The binder lies across one face of a small α/β domain, covering greasy ground between two target helices, the exposed edge of a nearby β-strand, and a positively charged rim where a loop runs into the last helix. The target is a response regulatory domain-containing protein from Chloroflexota; such domains typically receive a phosphate group from a partner kinase. Every complex here is a computed model, and every verdict on binding comes from scoring those models, not from an experiment.

The target sequence is: MSQPYAIVIEDDPQLSLIYITALQQAGFDAALDVNGDQYMTLLSAAEPDLVILDLHLPYADSGGVFDAIRAAAPKATIVVVTADFVKAKLFEGQADHVLIKPVSTGRLIRIAKAARGLE

The starting binder, a 75-residue minibinder, is: SPFRLLLRLKDSKPMKAFNKEFAKEAAKARAEAEEEEEEEEEEEEEDELEDRIFMRVFRKVFKKYGKEILKLLKQ

In silico complex, binder last:
Amino acid sequence: MSQPYAIVIEDDPQLSLIYITALQQAGFDAALDVNGDQYMTLLSAAEPDLVILDLHLPYADSGGVFDAIRAAAPKATIVVVTADFVKAKLFEGQADHVLIKPVSTGRLIRIAKAARGLE
Amino acid sequence: SPFRLLLRLKDSKPMKAFNKEFAKEAAKARAEAEEEEEEEEEEEEEDELEDRIFMRVFRKVFKKYGKEILKLLKQ
């Protein structure tokens, strides 16, 4: 693929737009899964270079979603986002990055550029 | 189809307009910040400055195009 590809799994529309905008600033093309139920279809169509996974998904098990992403896209940078410090600790050492809400867009852009090999 | 949302967002007129305007305004705001700056450097402080610039620009551009884009996101 000529442009880096990201998947955003987030159910808040305004946060989704913020994250997509930040990823586009870092040079990514981004796709959105608002309910945590389209990521498997998106993964089967193209392997992402980065995934933002919000752990607060109303209709999905975020641990299961994380495992599926890692299996389908083993090279992708997985950025977990949560307001829950306990869940954040559970994903430390597994996710490539764990960010506590509210997410700094500057940090997100820095992470995304590093995933491309840009600094 | 599973790719309808991706294609609607990527090629939609309001998203294209949003992205173009955001890029323009972000470049202006960054240039203004650089002219005003003394640098004490930690990565954390750079990220916070960038976040403030980003969110200021985001809010400004969101007032122009945000409602239409949110409708696309909600289907």

Three binder helices do most of the work. On helix 3, Phe54, Phe58 and Phe62 lie against the target's greasy helical surface, which includes Leu17 and Ile18. Farther along, Leu70 and Leu73 reach the target's Pro13. At the charged rim, binder residues Glu43, Glu46 and Asp47 pair with the target's Arg110, while Asp51 hydrogen-bonds to Thr105. Helix 2 adds Met15, Phe18, Asn19 and Phe22, and the binder's N-terminal stretch runs along the strand edge. Each round edits the best design so far, called the parent.

Round 1 makes the edit p.Phe58Ile, in the middle of helix 3. This form of the binder is predicted to grip the target far less tightly, so the parent stands. Phe58 touches the target's Gln14, Leu17 and Ile18; with Ile58 the model no longer settles into a trustworthy placement, so no new contacts can be read. The likely loss is the broad aromatic ring, which isoleucine cannot replace.

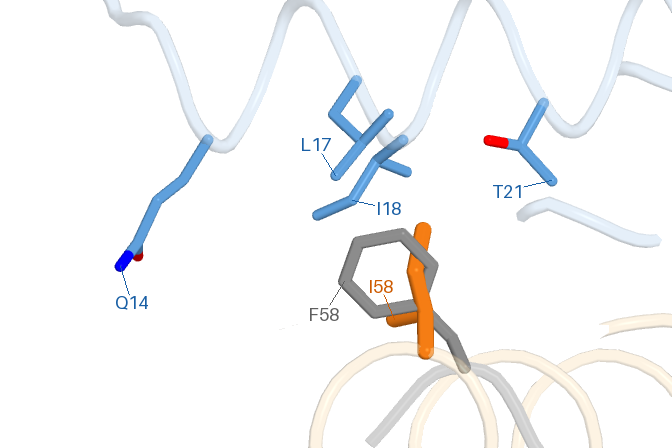
Binder edit p.Phe58Ile, with the old side chain in gray, the new one in orange and target residues Gln14, Leu17, Ile18 and Thr21 in blue. These views use one predicted model apiece and draw its polar contacts as dashes; a bond that most other predictions lack is treated as absent in the text.

Round 2 pairs p.Leu9Ile on helix 1 with p.Asp47Tyr on helix 3. Verdict: a severely impaired binder, by prediction, and the parent is kept. Leu9 makes only slight contact with the target's Ile20, whereas Asp47 touches Gly106, Arg107 and Arg110 and forms a salt bridge with Arg110. The variant's placement is unreliable. Losing the negative charge beside an arginine is a plausible cause, though the two edits are not separated.

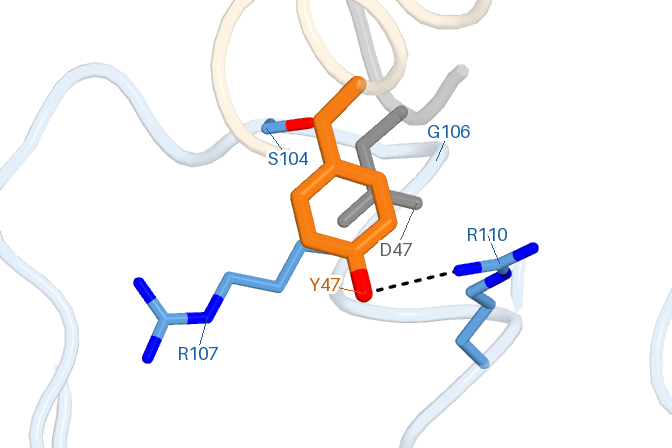
Binder edit p.Asp47Tyr beside target residues Ser104, Gly106, Arg107 and Arg110.

Round 3 makes the edit p.Asn19Met on helix 2. Predicted affinity, with the parent as reference, is maintained, and the parent carries on unchanged. Asn19 hydrogen-bonds to the target's Gln24; Met19 instead rests against Thr21 and Gln24. The new apolar contact probably makes up for the lost hydrogen bond.

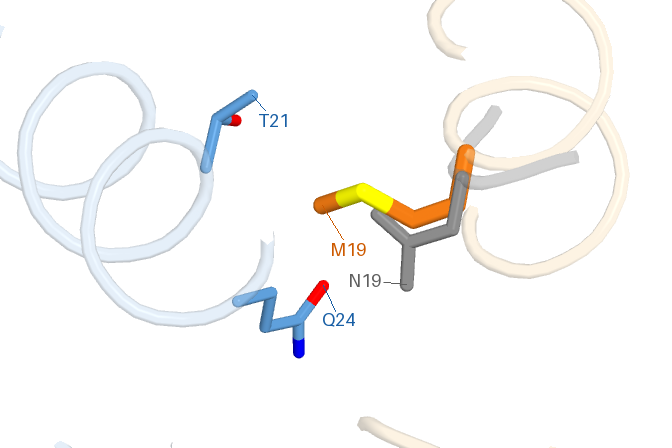
Binder edit p.Asn19Met beside target residues Thr21 and Gln24.

Round 4 combines p.Pro2Asp, p.Phe3Arg and p.Phe58Leu. The effect is strongly unfavorable for predicted binding, and the parent stays. In the parent, Pro2 meets the target's Thr41, Phe3 meets Ala45, and Phe58 covers Gln14, Leu17 and Ile18. None of the replacements can be placed reliably. Leucine, like isoleucine, lacks the ring at position 58, which may contribute, but the three edits cannot be told apart.

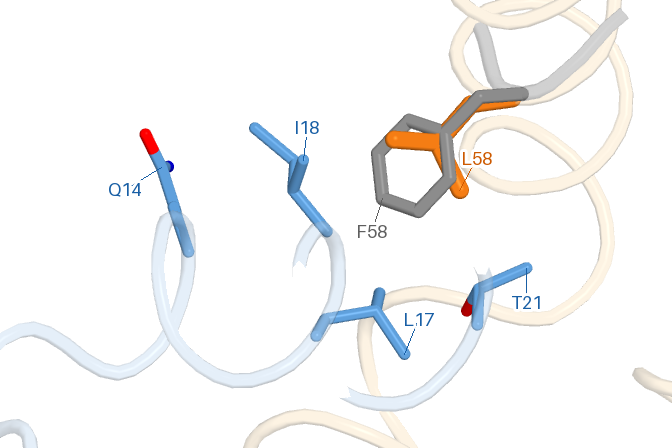
Binder edit p.Phe58Leu beside target residues Gln14, Leu17, Ile18 and Thr21.

Round 5 makes the edit p.Leu73Ile, near the end of helix 3. The variant is predicted to be a stronger binder than the parent, and it becomes the new parent. Leu73 touches the target's Pro13 and Leu32; Ile73 keeps both and adds Val34. The side chain is no larger, only branched differently, so the extra apolar contact is the likeliest source of the gain.

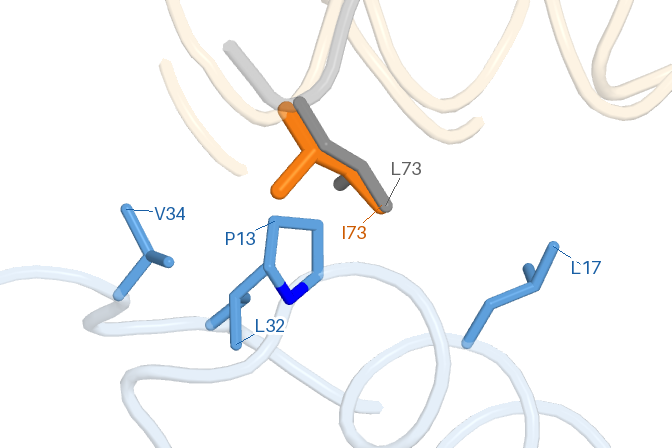
Binder edit p.Leu73Ile beside target residues Pro13, Leu17, Leu32 and Val34.

Round 6 makes the edit p.Met15Glu on helix 2. This form is predicted to grip the target less tightly, so the parent is retained. Met15 lies against the target's Leu17, while Glu15 loses that contact and only grazes Gln24. A charged side chain presumably suits this greasy spot poorly.

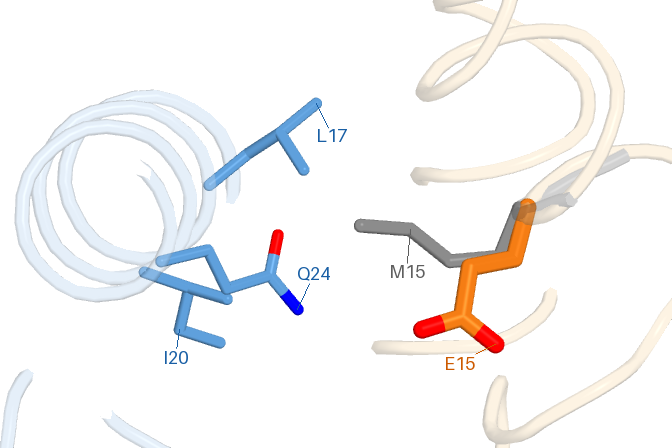
Binder edit p.Met15Glu beside target residues Leu17, Ile20 and Gln24.

Round 7 makes the edit p.Asp47Gln. Verdict: a severely impaired binder, by prediction, and the parent holds. Gln47 still touches the target's Arg107 and Arg110, but loses Gly106 and the salt bridge with Arg110. The neighboring binder residue Glu46 loses its own salt bridge to that arginine too. Since this edit stands alone, it points to the negative charge at position 47 as the feature that matters: glutamine is polar but neutral.

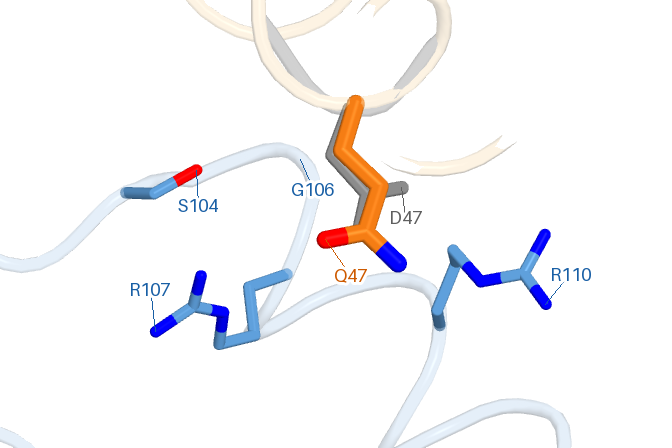
Binder edit p.Asp47Gln beside target residues Ser104, Gly106, Arg107 and Arg110.

Round 8 combines p.Phe22Ser, p.Glu43Tyr and p.Asp51Thr. Predicted affinity, with the parent as reference, decreases, and the parent is unchanged. Ser22 gives up Phe22's contacts with the target's Thr21 and Gln25. Tyr43 still touches Arg110 but has no salt bridge. Thr51 keeps a hydrogen-bond network, now with Ser104 and the backbone of Thr105 and Gly106. Elsewhere, binder Met55 loses Ile18. Lost apolar surface and lost charge could both contribute; the round does not separate them.

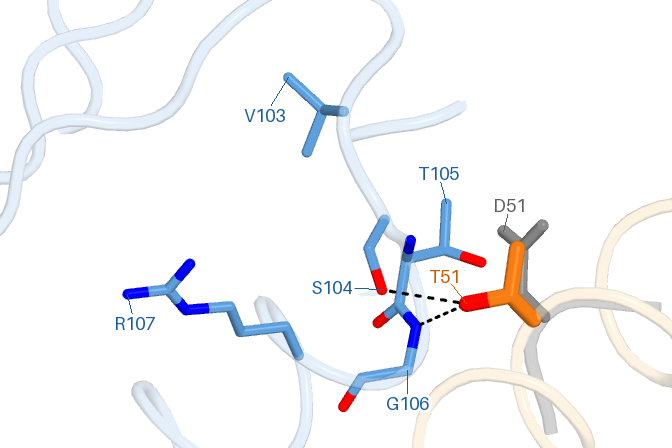
Binder edit p.Asp51Thr beside target residues Val103, Ser104, Thr105, Gly106 and Arg107.

Round 9 combines p.Glu46Trp, p.Phe54Leu and p.Met55Tyr, all on helix 3. The effect is strongly unfavorable for predicted binding, and the parent stays. Glu46 forms a salt bridge with the target's Arg110, Phe54 sits among Thr21, Ala22, Gln25, Thr105 and Ile109, and Met55 touches Ile18. The variant has no dependable placement, so the contacts cannot show which of the three edits is to blame.

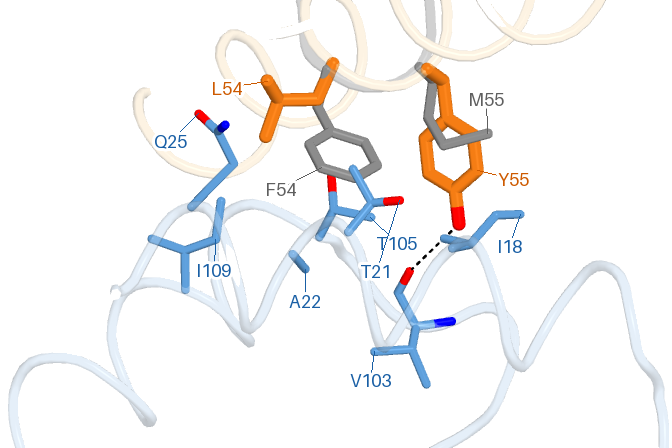
Binder edits p.Phe54Leu and p.Met55Tyr beside target residues Ile18, Thr21, Ala22, Gln25, Val103, Thr105 and Ile109.

Round 10 makes the edit p.Phe54Tyr. The variant is predicted to be a far weaker binder than the parent, which is therefore kept. Tyrosine retains the ring and adds only a hydroxyl group, yet the model loses its reliable placement. The site around the target's Ala22 and Ile109 probably has little tolerance for that added polar group.

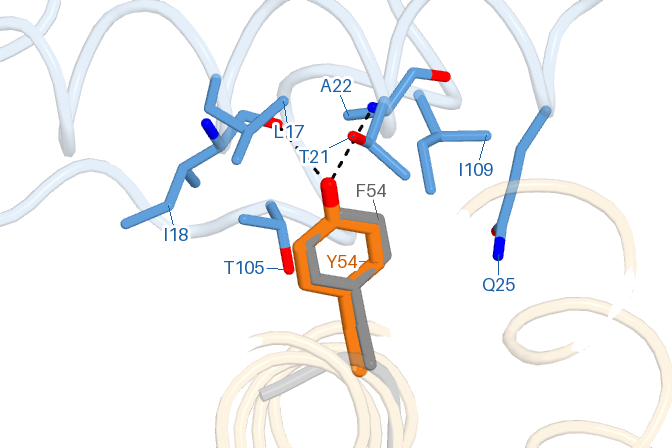
Binder edit p.Phe54Tyr beside target residues Leu17, Ile18, Thr21, Ala22, Gln25, Thr105 and Ile109.

Round 11 combines p.Phe3Tyr, p.Phe18Asp and p.Glu46Gln. This form is predicted to grip the target far less tightly, and the parent remains. Phe3 touches the target's Ala45, Phe18 rests on Leu17 and Thr21, and Glu46 pairs with Arg110. No replacement has a reliable position. Putting a charged aspartate where Phe18 meets leucine looks costly, but the edits were not tested apart.

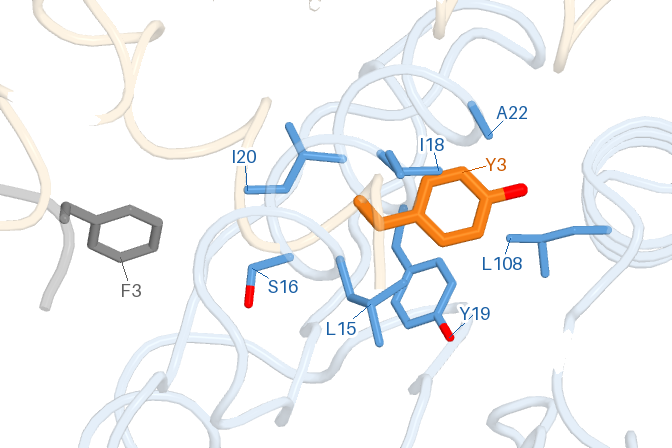
Binder edit p.Phe3Tyr, with the variant laid onto the earlier design's pose, and target residues Leu15, Ser16, Ile18, Tyr19, Ile20, Ala22 and Leu108.

Round 12 pairs p.Asp47His with p.Asp51Tyr. Verdict: a severely impaired binder, by prediction, and the parent is kept. Asp47 holds the target's Arg110; Asp51 touches Ser104 and hydrogen-bonds to both the side chain and backbone of Thr105. The model with both replaced is not dependable. Two acidic groups disappear from an arginine-bearing rim, which may explain the drop.

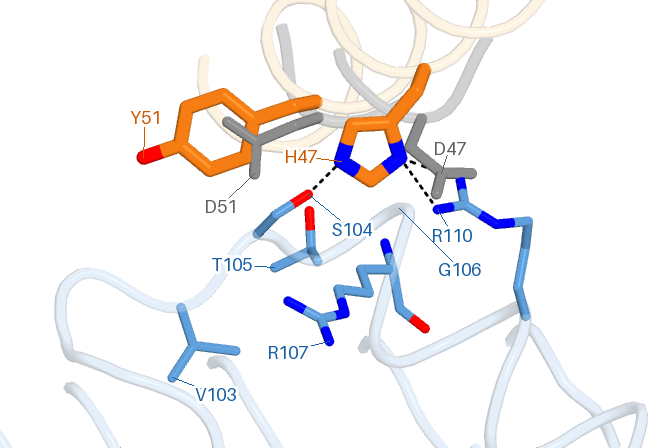
Binder edits p.Asp47His and p.Asp51Tyr beside target residues Val103, Ser104, Thr105, Gly106, Arg107 and Arg110.

Round 13 pairs p.Leu6Ile on helix 1 with p.Glu43Asp on helix 3. Predicted affinity, with the parent as reference, increases, and the double variant becomes the parent. Leu6 touches the target's Ala31, but Ile6 shows no steady contact. Asp43 keeps both the contact and the salt bridge that Glu43 makes with Arg110. These contacts do not explain the gain, and neither edit can claim it.

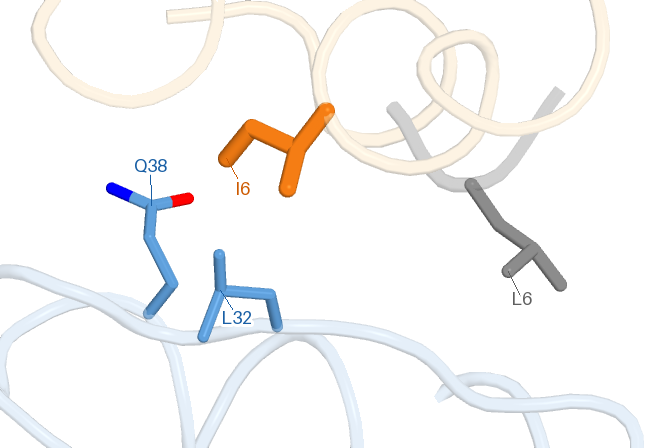
Binder edit p.Leu6Ile, with the old binder laid onto the new pose, and target residues Leu32 and Gln38.

Round 14 combines p.Glu40Ala, p.Glu50Gln and p.Leu70Ile. The effect is favorable for predicted binding, and all three edits are carried forward. Residue 40 has no steady target contact before or after. Gln50 keeps the target's Gly106 but loses Ile109, and Ile70 retains Leu70's contacts with Pro13 and Gln14. Again, the contacts leave the improvement unexplained.

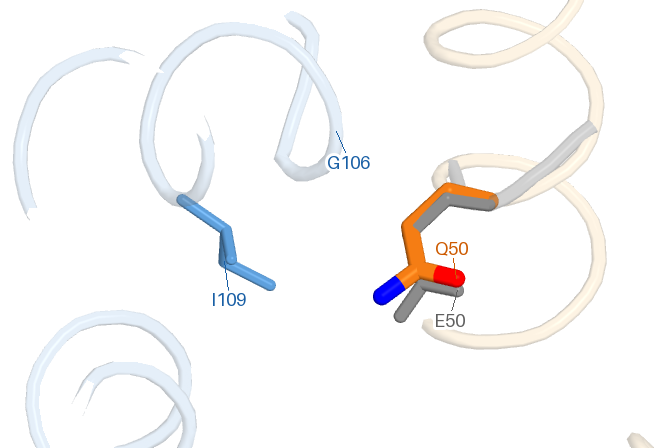
Binder edit p.Glu50Gln beside target residues Gly106 and Ile109.

Round 15 pairs p.Pro2Tyr with p.Arg30Leu. The variant is predicted to be no different from the parent in binding, so the parent stays. Tyr2 touches the target's Thr41 as well as Ala45, the one residue Pro2 meets here. Leu30 loses Arg30's slight contact with Gln25, while Glu46 regains a salt bridge with Arg110. The small gains and losses may simply offset one another.

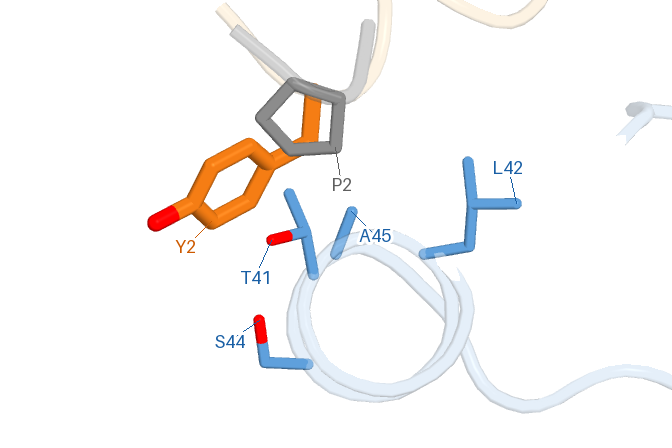
Binder edit p.Pro2Tyr beside target residues Thr41, Leu42, Ser44 and Ala45.

Round 16 combines p.Met15Ile, p.Asp47Asn and p.Ile70Tyr. This form is predicted to grip the target far less tightly, and the parent holds. Ile15 has only a faint contact with the target's Leu17. Asn47 touches Gly106 and hydrogen-bonds to Arg110, but has no salt bridge. Tyr70 keeps Pro13 and loses Gln14. Binder Leu9 gains Leu32 while Phe18 loses Thr21. The missing charge at position 47 is a likely contributor, though not an isolated one.

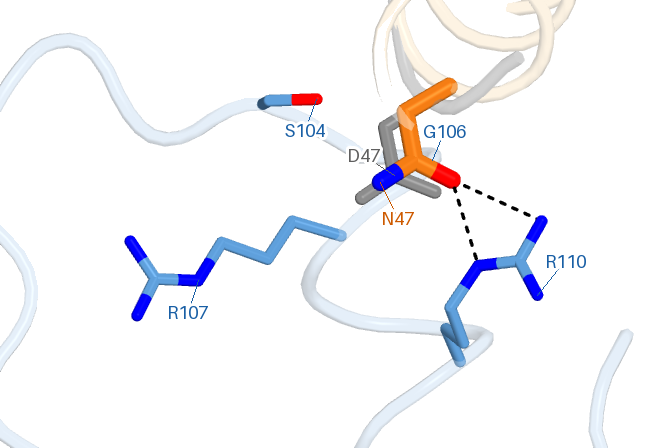
Binder edit p.Asp47Asn beside target residues Ser104, Gly106, Arg107 and Arg110.

Round 17 pairs p.Ile6Ser with p.Asp43Glu. Verdict: an impaired binder, by prediction, and the parent is retained. In this parent, Ile6 touches the target's Tyr5 and Ala31. Ser6 keeps Ala31 and hydrogen-bonds to the backbone of Leu32. Glu43 preserves the salt bridge with Arg110 but loses a hydrogen bond made by Asp43's backbone. That loss may matter, but two edits are in play.

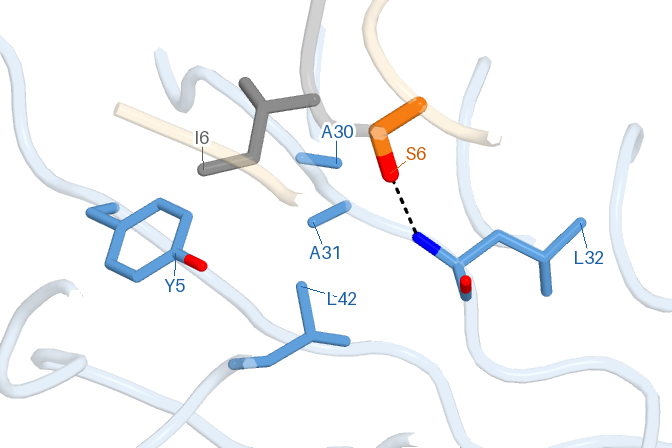
Binder edit p.Ile6Ser, made together with p.Asp43Glu, beside target residues Tyr5, Ala30, Ala31, Leu32 and Leu42.

Round 18 makes the edit p.Ile6Ser alone, leaving Asp43 in place. Predicted affinity, with the parent as reference, increases, and the variant becomes the parent. Ser6 makes the same contacts as in the previous round, and binder Phe3 now also reaches the target's Tyr5, Ala31 and Leu42. The small polar side chain probably suits a strand edge with backbone available for hydrogen bonding. The two rounds differ only at position 43, so glutamate there appears to be the costly half of the earlier pair.

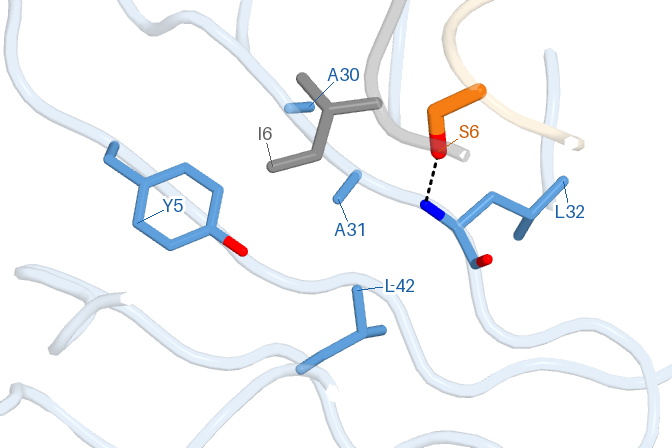
Binder edit p.Ile6Ser, made alone, beside target residues Tyr5, Ala30, Ala31, Leu32 and Leu42.

This last parent is the best design overall, predicted to bind far better than the start. It carries p.Leu6Ser, p.Glu40Ala, p.Glu43Asp, p.Glu50Gln, p.Leu70Ile and p.Leu73Ile.

The final binder is: SPFRLSLRLKDSKPMKAFNKEFAKEAAKARAEAEEEEEEAEEDEEEDELQDRIFMRVFRKVFKKYGKEIIKLIKQ

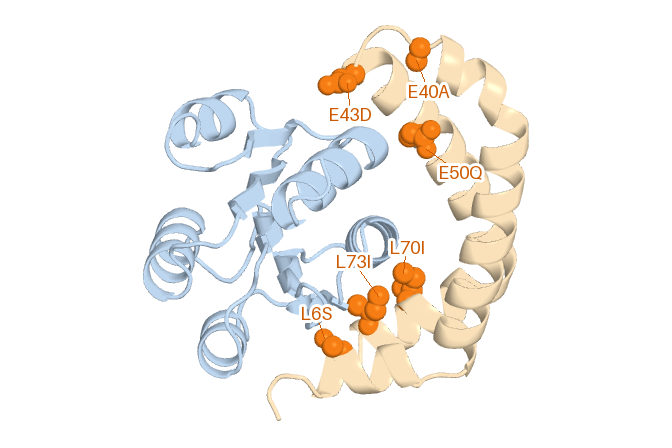
The whole final complex, with the target in pale blue, the binder in pale orange, and side chains that differ from the start as orange spheres.

What this target wants, as far as the predictions go, is a greasy helix 3 with an acidic end. Positions 54 and 58 favor phenylalanine: tyrosine fails alone at 54, isoleucine fails alone at 58, and leucine fares badly at both, though only in combinations. Position 15 favors an apolar side chain, with methionine the best seen. Near the target's Pro13, isoleucine is favored at 73; at 70 it arrives in a successful group, so its own share is unknown.

At the rim, aspartate at 47 is the clearest requirement. Every neutral replacement tried there accompanies a large predicted loss, and glutamine does so alone. Aspartate is also favored over glutamate at 43, at least alongside Ser6. Keeping Asp51 is prudent, although its replacements were never tested alone. At the strand edge, a small hydrogen-bonding serine at position 6 is favored. Position 19 is more forgiving.

The predictions therefore advise against neutralizing Asp47, placing a charge against the target's Leu17, or altering Phe54 or Phe58, even conservatively.